# Designing a nanobody against a PqqD family protein

A strand offers backbone hydrogen bonds that demand precise alignment, while a neighboring helix mixes greasy leucines with charged side chains. How can one binder satisfy both? That is the problem posed by this site on a PqqD family protein from Roseobacteraceae.

Target sequence, possibly one domain of the protein: MARLLRQNEWLDVRQLEGQIFLIDEEGGRIHHLNETASALWRLLDTPATRKEVVAEFRFLFPEEDPVRLKSAIKGLLRDLVETGILKKSERQPPD

Starting nanobody (VHH): QVQLQESGGGLVQPGGSLRLSCAASGTTIRDNNMGWYRQAPGKERELVASIRYEYYISYAESVEGRFTISRDNVKNTLYLQMNSLKPEDTAMYYCRDLDKGSWGQGTQVTVSS

Here is the predicted structure of the unmutated complex.
């Protein structure tokens, strides 16, 4: 059973030239997302599983090495959850 | 075995600049979440800046716009460029591999007139 990933709604979002900046006032931090991470952030305007996020990136970037892309996206998602930029919702119930 | 060695600390006047370096062995900086922490006397260590795959960089609000984290993947070295230094930036600065939990020995930064 896979958990959904979603944006942390409490972050202030700024965008400059296709890059997203996230302001965490409570945590006292500012996060700079490059173009790839910004695309990942925007993709999660609709909650999705990690597997779904990887699949979407594989579709959007077919010229990239699929093993490297999968590893990078998984690592990035883990880091974003650990820092509170993304949240895991409760487990998705079986259909 | 991970080894992290910081250098580049020193005494500097307010408004000055320093660049810290962290040479790494036993880990690949490109593949891991890396960070700079600092600890002022009598305070707990705080995360100043972190970087992962250059996709995601995070700064403490107090250093945003003044400090820049970067790395040289060929030299396997992490950097912290510190500009517009303030006395409040005085601390021991530590490099950390956040994935493995390893710490360097630290380099002292002192900002004093």
């Amino acid at each position: 059973m896979a958990r959904l990933l979603r944006q942390n709604e409490w972050l202030d979002v700024r965008q400059l030239e296709g890059q997203i900046f996230l302001i965490d006032e409570e945590g006292g931090r500012i996060h700079h997302l490059n173009e790839t991470a910004s695309a990942l952030w925007r993709l999660l305007d609709t909650p999705a599983t990690r597997k779904e996020v990887v699949a979407e990136f594989r579709f959007l970037f077919p010229e990239e090495d699929p093993v490297r892309l999968k590893s990078a996206i998984k690592g990035l998602l883990r880091d974003l959850v650990e820092t509170g930029i993304l949240k895991k919702s409760e487990r998705q119930p079986p259909d | 075995q991970v080894q992290l060695q910081e250098s580049g600390g020193g005494l500097v006047q307010p408004g000055g600049s320093l660049r810290l370096s962290c040479a790494a062995s036993g880990t690949t900086i490109r593949d891991n979440n890396m960070g700079w922490y600092r600890q002022a006397p009598g305070k707990e260590r705080e995360l100043v800046a972190s970087i992962r795959y250059e996709y995601y960089i995070s700064y403490a609000e107090s250093v945003e716009g003044r400090f820049t984290i970067s790395r040289d993947n060929v030299k396997n070295t992490l950097y912290l460029q510190m500009n517009s230094l303030k006395p409040e930036d005085t601390a021991m600065y530590y490099c950390r591999d956040l994935d493995k939990g390893s710490w360097g020995q630290g380099t002292q930064v002192t900002v004093s007139s």

Structures and outcomes alike are computed, with each effect drawn from comparing predicted interfaces rather than from measurement. Numbering is sequential along each chain, not by an antibody scheme. Every mutation is in the binder, and each step is compared with the running best, initially the starting design.

## Step 1: N33A and D99L

N33 in CDR1 grazes target D79, and D99 in CDR3 has no steady contact. What happens when both become nonpolar?

Prediction: Affinity is predicted to decrease sharply, and no reliable pose emerges. Such sparse contacts do not explain the loss.

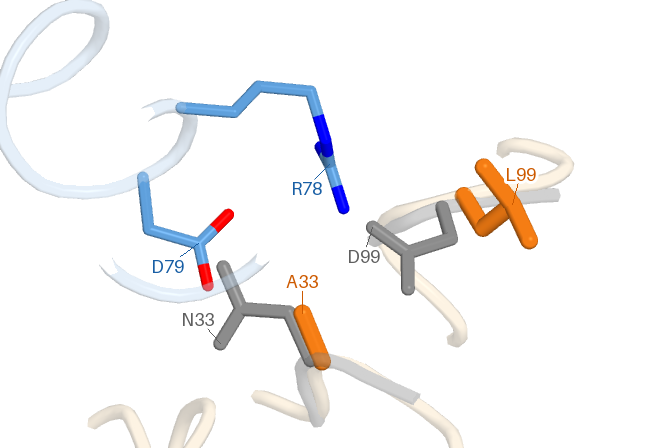
D99L and N33A are overlaid on the earlier pose near target R78 and D79, with old side chains gray, new ones orange and target residues blue. In every panel, a dashed line is a polar contact in that particular model; the description keeps to bonds found in a majority of the models.

## Step 2: R52T and Y55G

In CDR2, R52 forms a salt bridge with target D79. Y55 shares a backbone hydrogen bond with target N34 and rests against N34, T36, A72 and L76. What does shrinking both do?

Prediction: The pair is computed to be highly unfavorable, leaving the pose uncertain. Losing a charge pair and a broad packing surface together may remove too much support.

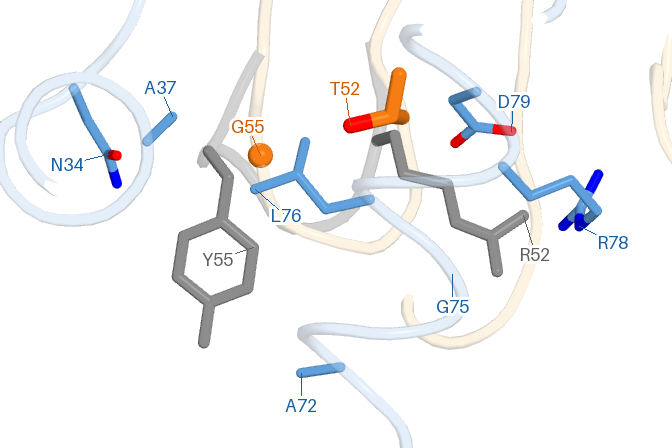
Y55G and R52T are overlaid on the earlier pose near target N34, L76 and D79.

## Step 3: E54S and Y55F

E54 in CDR2 makes a backbone hydrogen bond with target N34, while Y55 lies against target N34 and L76. How do serine and phenylalanine compare?

Prediction: This variant is predicted to bind far worse and has no dependable pose. Phenylalanine keeps the ring, and serine can make the same backbone bond, so the contacts offer no clear explanation.

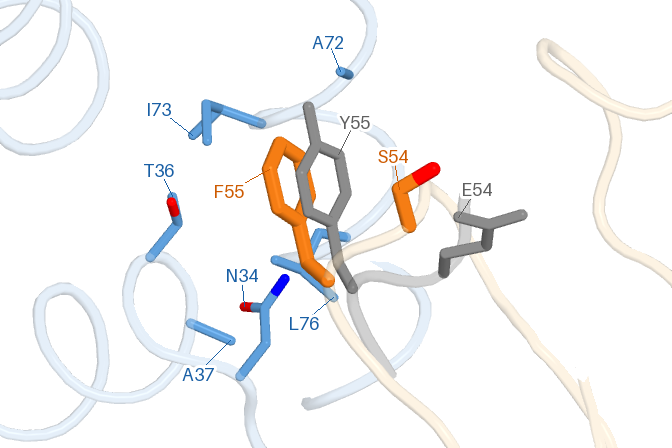
Y55F and E54S are shown with target N34, T36, A72 and L76.

## Step 4: Y55H and D99W

Y55 covers target N34, T36, A72 and L76, and D99 touches nothing consistently. What follows from giving them histidine and tryptophan?

Prediction: The mutations are predicted to weaken binding greatly, with no settled pose. The smaller, more polar histidine may cover this patch poorly, but the tryptophan could also be responsible.

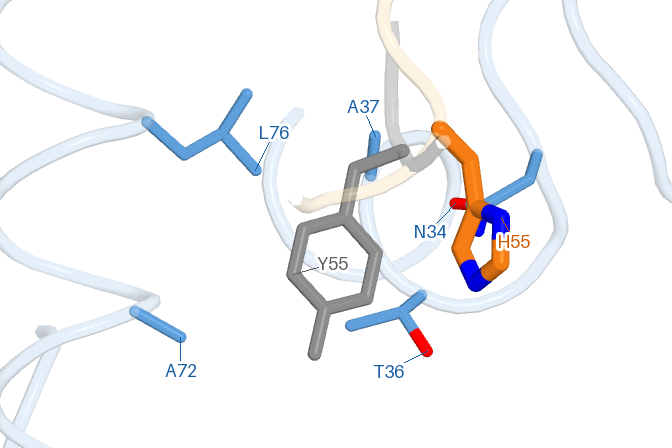
Y55H is overlaid on the earlier pose beside target N34, T36, A72 and L76.

## Step 5: I57S and S58T

These CDR2 residues run along the target strand. I57 pairs its backbone with target H32, and S58 hydrogen-bonds to target R29 and H31. How do serine and threonine fare?

Prediction: Predicted affinity decreases steeply. S57 keeps the backbone bond, and T58 rests on target H31 without the former hydrogen bonds. Binder Y59 also loses its packing on target H32, and E64 its hydrogen bond there. Isoleucine favors strand conformations, so its removal may loosen this segment, although neither mutation is isolated.

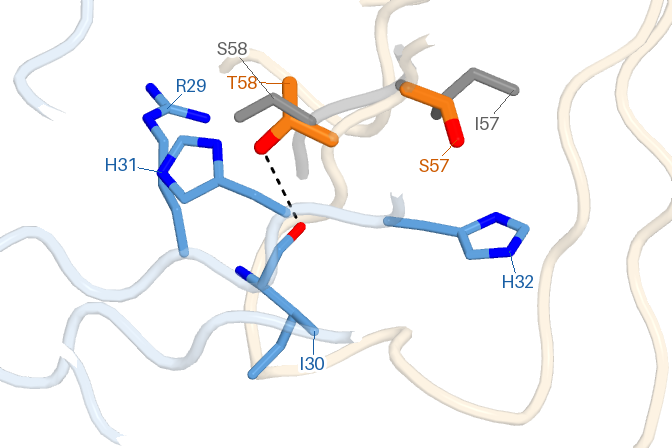
S58T and I57S are shown along target R29, I30, H31 and H32.

## Step 6: I57L and S58R

I57 again starts out paired with target H32, and S58 bonded to target R29 and H31. What about leucine and arginine?

Prediction: The result is computed to be strongly unfavorable, without a trustworthy pose. Arginine may crowd the strand or repel target R29, and leucine lacks isoleucine's strand-favoring beta branch.

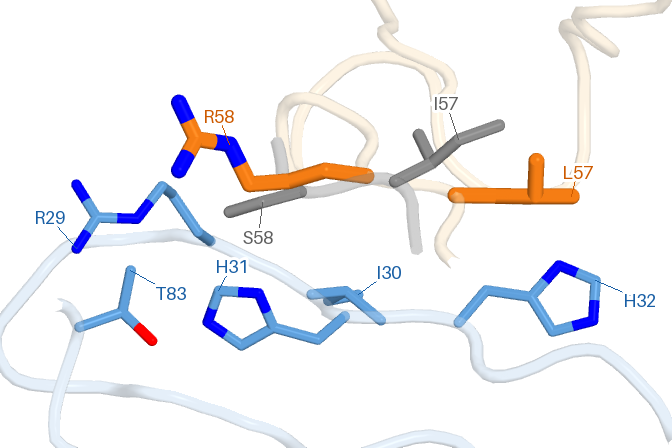
S58R and I57L are shown with target R29, I30, H31 and H32.

## Step 7: N33T, R52T and Y55G

N33 skims target D79, R52 pairs with its charge, and Y55 contacts target N34 and L76. Does adding N33T alter the outcome of step 2?

Prediction: This variant too is predicted to bind far worse, with its placement unresolved. Threonine at 33 apparently cannot offset the other two mutations in this setting.

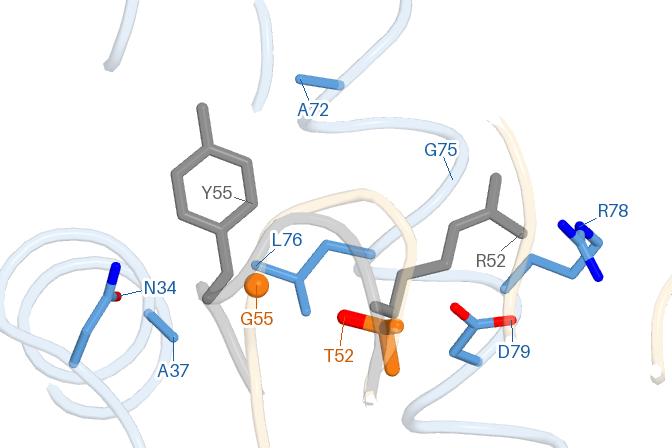
Y55G and R52T are overlaid on the earlier pose beside target N34, L76 and D79.

## Step 8: E54S and Y56I

E54 has its backbone bond to target N34. Y56, in CDR2, nestles against target L33, L76, L80, T83 and I85 and hydrogen-bonds to T83. What do two smaller side chains do?

Prediction: Predicted affinity increases, and both mutations enter the running best. S54 keeps the bond to target N34. I56 gives up target T83 but contacts L33, L76, D79, L80 and I85, while binder R52 gains a salt bridge with target E82. A compact aliphatic group may suit this leucine-rich patch, and serine removes a negative charge from a loop facing target D79. The credit cannot be divided.

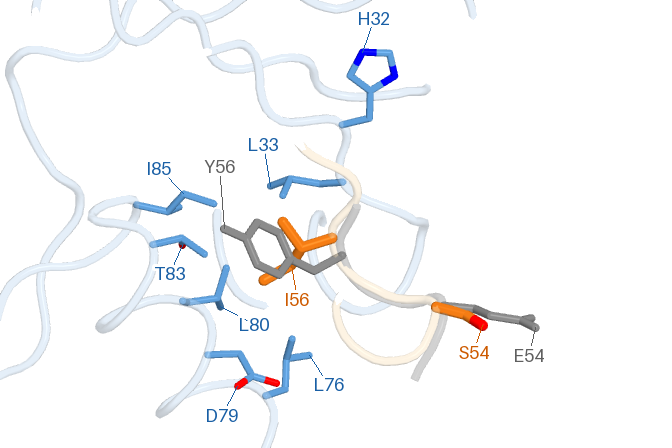
Y56I and E54S are shown with target L33, L76, D79, L80 and I85.

## Step 9: Y53R, S54K and Y55V

Y53 in CDR2 brushes target R78 and D79. S54 and Y55 make backbone bonds with target N34, and Y55 also leans on N34 and L76. How do two positive charges and a valine fare?

Prediction: They are predicted to weaken binding. R53 forms a salt bridge with target D79 but sits near the like-charged R78, and K54 only grazes target N34. V55 keeps its backbone bond and contacts target N34, A37 and L76. Repulsion and the lost bond at 54 may outweigh the new salt bridge.

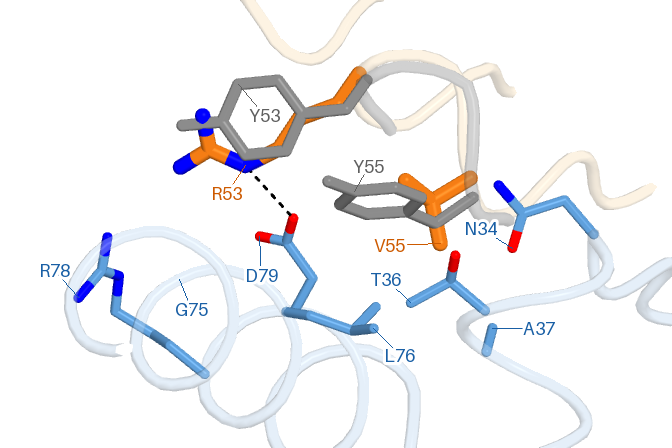
Y55V and Y53R are shown with target N34, A37, L76, R78 and D79.

## Step 10: S54D and Y55G

S54 and Y55 both bond to target N34 through the backbone, and the tyrosine reaches target L76. What is the effect of aspartate followed by glycine?

Prediction: Affinity is predicted to decrease greatly, and no convincing pose remains. Aspartate may be repelled by target D79, and the tyrosine's packing may still matter in this design.

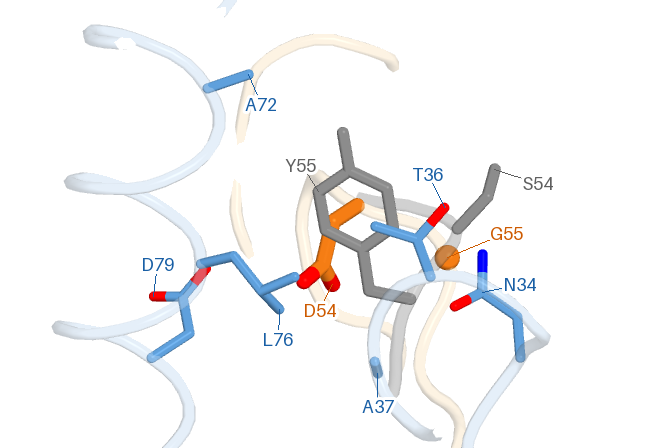
Y55G and S54D are overlaid on the earlier pose near target N34, L76 and D79.

## Step 11: S54E and S58H

S54 has a backbone bond to target N34, and S58 a hydrogen bond to target H31. What if glutamate returns at 54 and histidine enters at 58?

Prediction: The combination is computed to be very unfavorable, with no reliable placement. The starting design holds a pose with E54, which casts suspicion on the bulk of histidine against the strand.

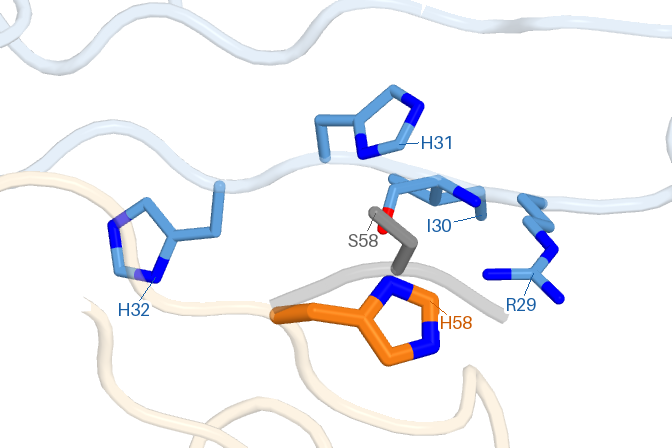
S58H is shown beside target R29, I30, H31 and H32.

## Step 12: N33T and R52T

N33 now hydrogen-bonds to target D79. R52 lies against target D79 and T83 and forms salt bridges with D79 and E82. How do two threonines compare?

Prediction: This design is predicted to bind better and becomes the running best. T33 has no steady contact, while T52 touches and hydrogen-bonds to target D79. Binder S54 gains backbone and side-chain bonds to D79 and packs against target L76. Binder S54 and Y55 both lose their backbone bonds to target N34, and Y55 leaves L76.

Removing the long arginine may let the loop settle around target D79. Both mutations also appear in step 7, but there they accompany E54, G55 and Y56, so context seems to matter.

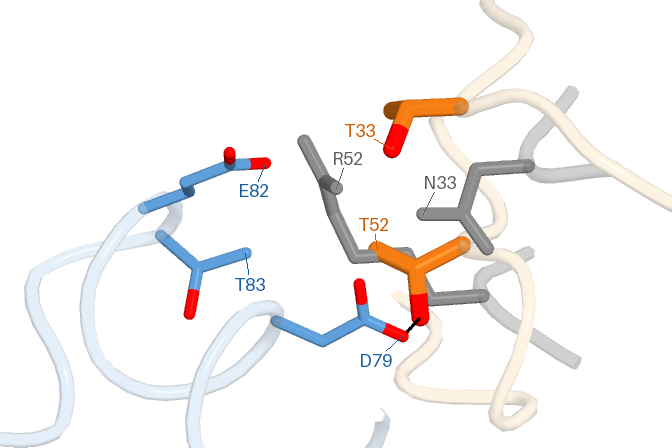
R52T and N33T are shown with target D79, E82 and T83.

## Step 13: S54M, I56M and I57L

S54 bonds to target D79 and touches L76, I56 contacts target L33, L76 and L80, and I57 pairs with target H32. What do these hydrophobic replacements do?

Prediction: They are predicted to weaken binding severely, leaving the pose undetermined. Methionine cannot supply the serine's hydroxyl bond, and replacing both isoleucines may disturb the fit.

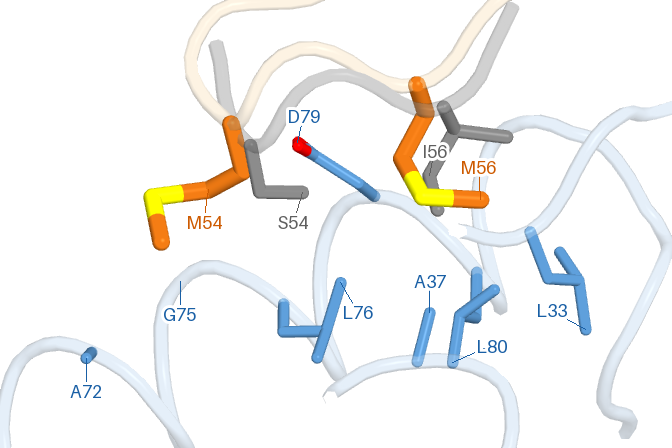
I56M and S54M are shown with target L33, L76, D79 and L80.

## Step 14: Y53G, Y55G and S58T

Y53 now only skims target D79, and Y55 only skims target H32 and N34. S58 hydrogen-bonds to target H31. What happens with two glycines and a threonine?

Prediction: The trio is computed to be favorable and joins the running best. The glycines retain the same faint contacts. T58 keeps the bond to target H31 and adds packing against R29 and H31. Binder S54 regains its backbone bond to target N34, and I56 contacts target D79.

With Y55 already largely disengaged, glycine may cost little and help the loop turn, unlike in steps 2, 7 and 10. Threonine also has a different neighbor than in step 5, I57 rather than S57. No single mutation can be credited.

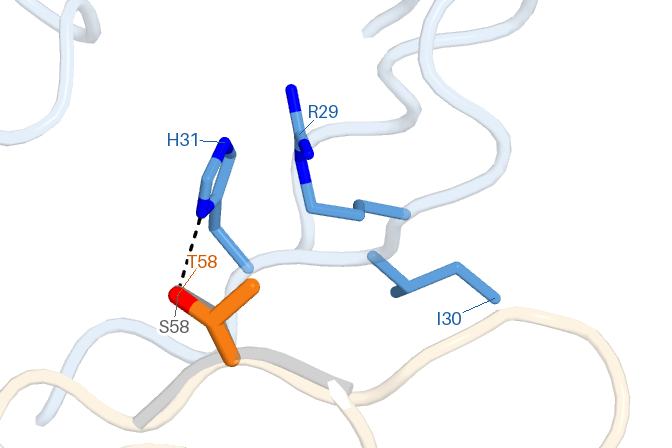
S58T is shown with target R29, I30 and H31.

## Step 15: T33N, S54G and T58S

T33 has no steady partner. S54 bonds to target N34 and D79 and touches L76, while T58 contacts target R29 and H31. What follows from two reversions and another glycine?

Prediction: Predicted affinity decreases. N33 grazes target D79 and E82. G54 keeps the backbone bonds but loses the side-chain bond to D79 and the L76 contact, and S58 retains only its hydrogen bond to target H31. These losses probably outweigh any relief from binder D99 no longer lying near the like-charged target E82.

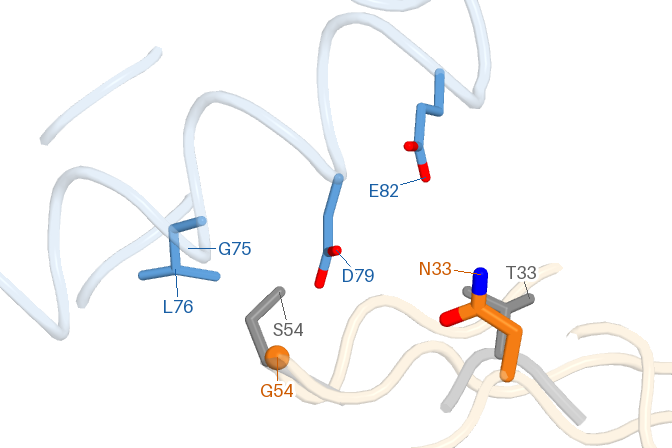
S54G and T33N are shown with target G75, L76, D79 and E82.

## Step 16: S54P and T58S

S54 engages target D79 through both backbone and side chain, and T58 rests against target R29 and H31. How do proline and serine fare?

Prediction: The variant is predicted to bind much worse, with no credible pose. S58 is compatible with a pose in step 15, so proline is the likelier cause: it has neither a backbone NH nor a hydroxyl, and it constrains the turn.

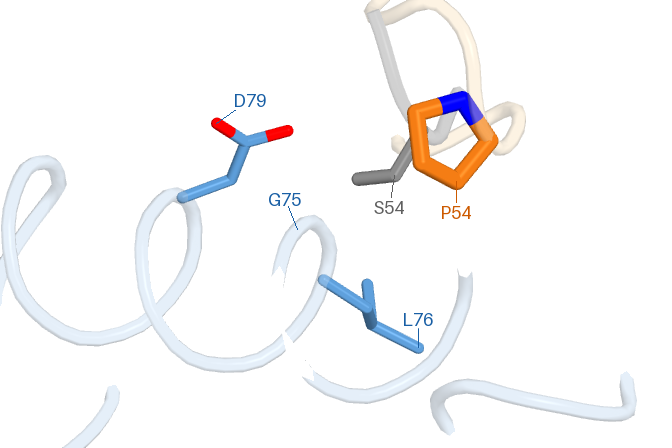
S54P is shown beside target G75, L76 and D79.

## Step 17: T52R and T58Y

T52 touches and hydrogen-bonds to target D79. T58 bonds to target H31 and contacts R29. What do larger side chains bring?

Prediction: The pair is computed to be highly unfavorable, and the pose becomes uncertain. Tyrosine may crowd the strand, and arginine, though accommodated earlier, may no longer suit the altered loop.

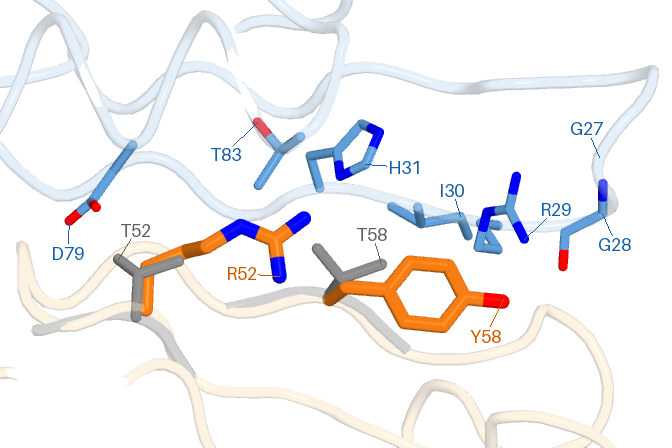
T58Y and T52R are overlaid on the earlier pose near target R29, H31 and D79.

## Step 18: I57P and T58I

I57 pairs its backbone with target H32, and T58 hydrogen-bonds to target H31. What is the effect of proline and isoleucine?

Prediction: Affinity is predicted to decrease sharply, with no dependable pose. Proline probably disrupts the strand pairing, and isoleucine lacks the hydroxyl that bonds to target H31.

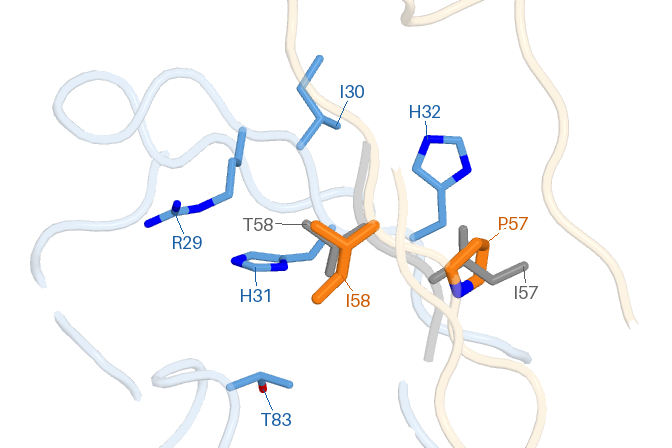
T58I and I57P are overlaid on the earlier pose along target R29, I30, H31 and H32.

## What this target wants from a binder

The best design overall comes from step 14 and carries N33T, R52T, Y53G, E54S, Y55G, Y56I and S58T. It is predicted to bind far better than the start, with a confidently modelled interface.

Final sequence: QVQLQESGGGLVQPGGSLRLSCAASGTTIRDNTMGWYRQAPGKERELVASITGSGIITYAESVEGRFTISRDNVKNTLYLQMNSLKPEDTAMYYCRDLDKGSWGQGTQVTVSS

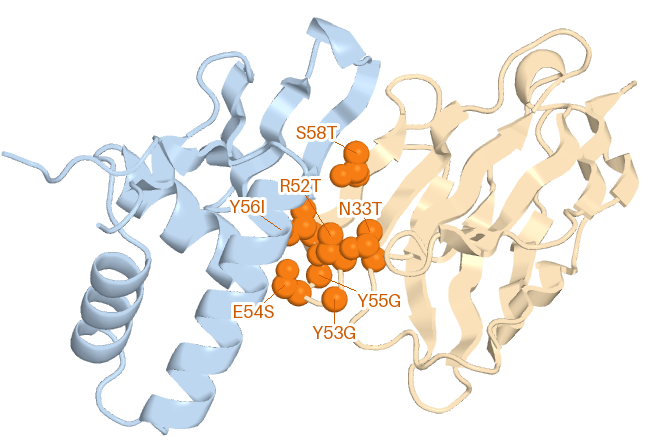
The whole final complex is shown with the target pale blue, the binder pale orange and side chains that differ from the start as orange spheres.

Along the target strand, the predictions favor continuous backbone pairing: binder I57 with target H32, Y59 with I30, and framework E61 with G28. Framework E64 adds a hydrogen bond to target H32. Position 58 appears to need a small hydroxyl side chain for target H31, with threonine adding packing. Every variant with a larger residue there, or without isoleucine at 57, is predicted to bind far worse, though each carries other mutations.

Against the helix, the predictions favor small hydroxyl side chains at binder 52 and 54 to hydrogen-bond with target D79, and a compact hydrophobic residue at 56 for target L76 and L80. Glycines at 53 and 55 suit the final loop, but the tyrosine at 55 appears dispensable only once it has lost its packing. The predictions argue against charge or bulk at 54, proline at 54 or 57, and adding salt bridges at the expense of a close fit.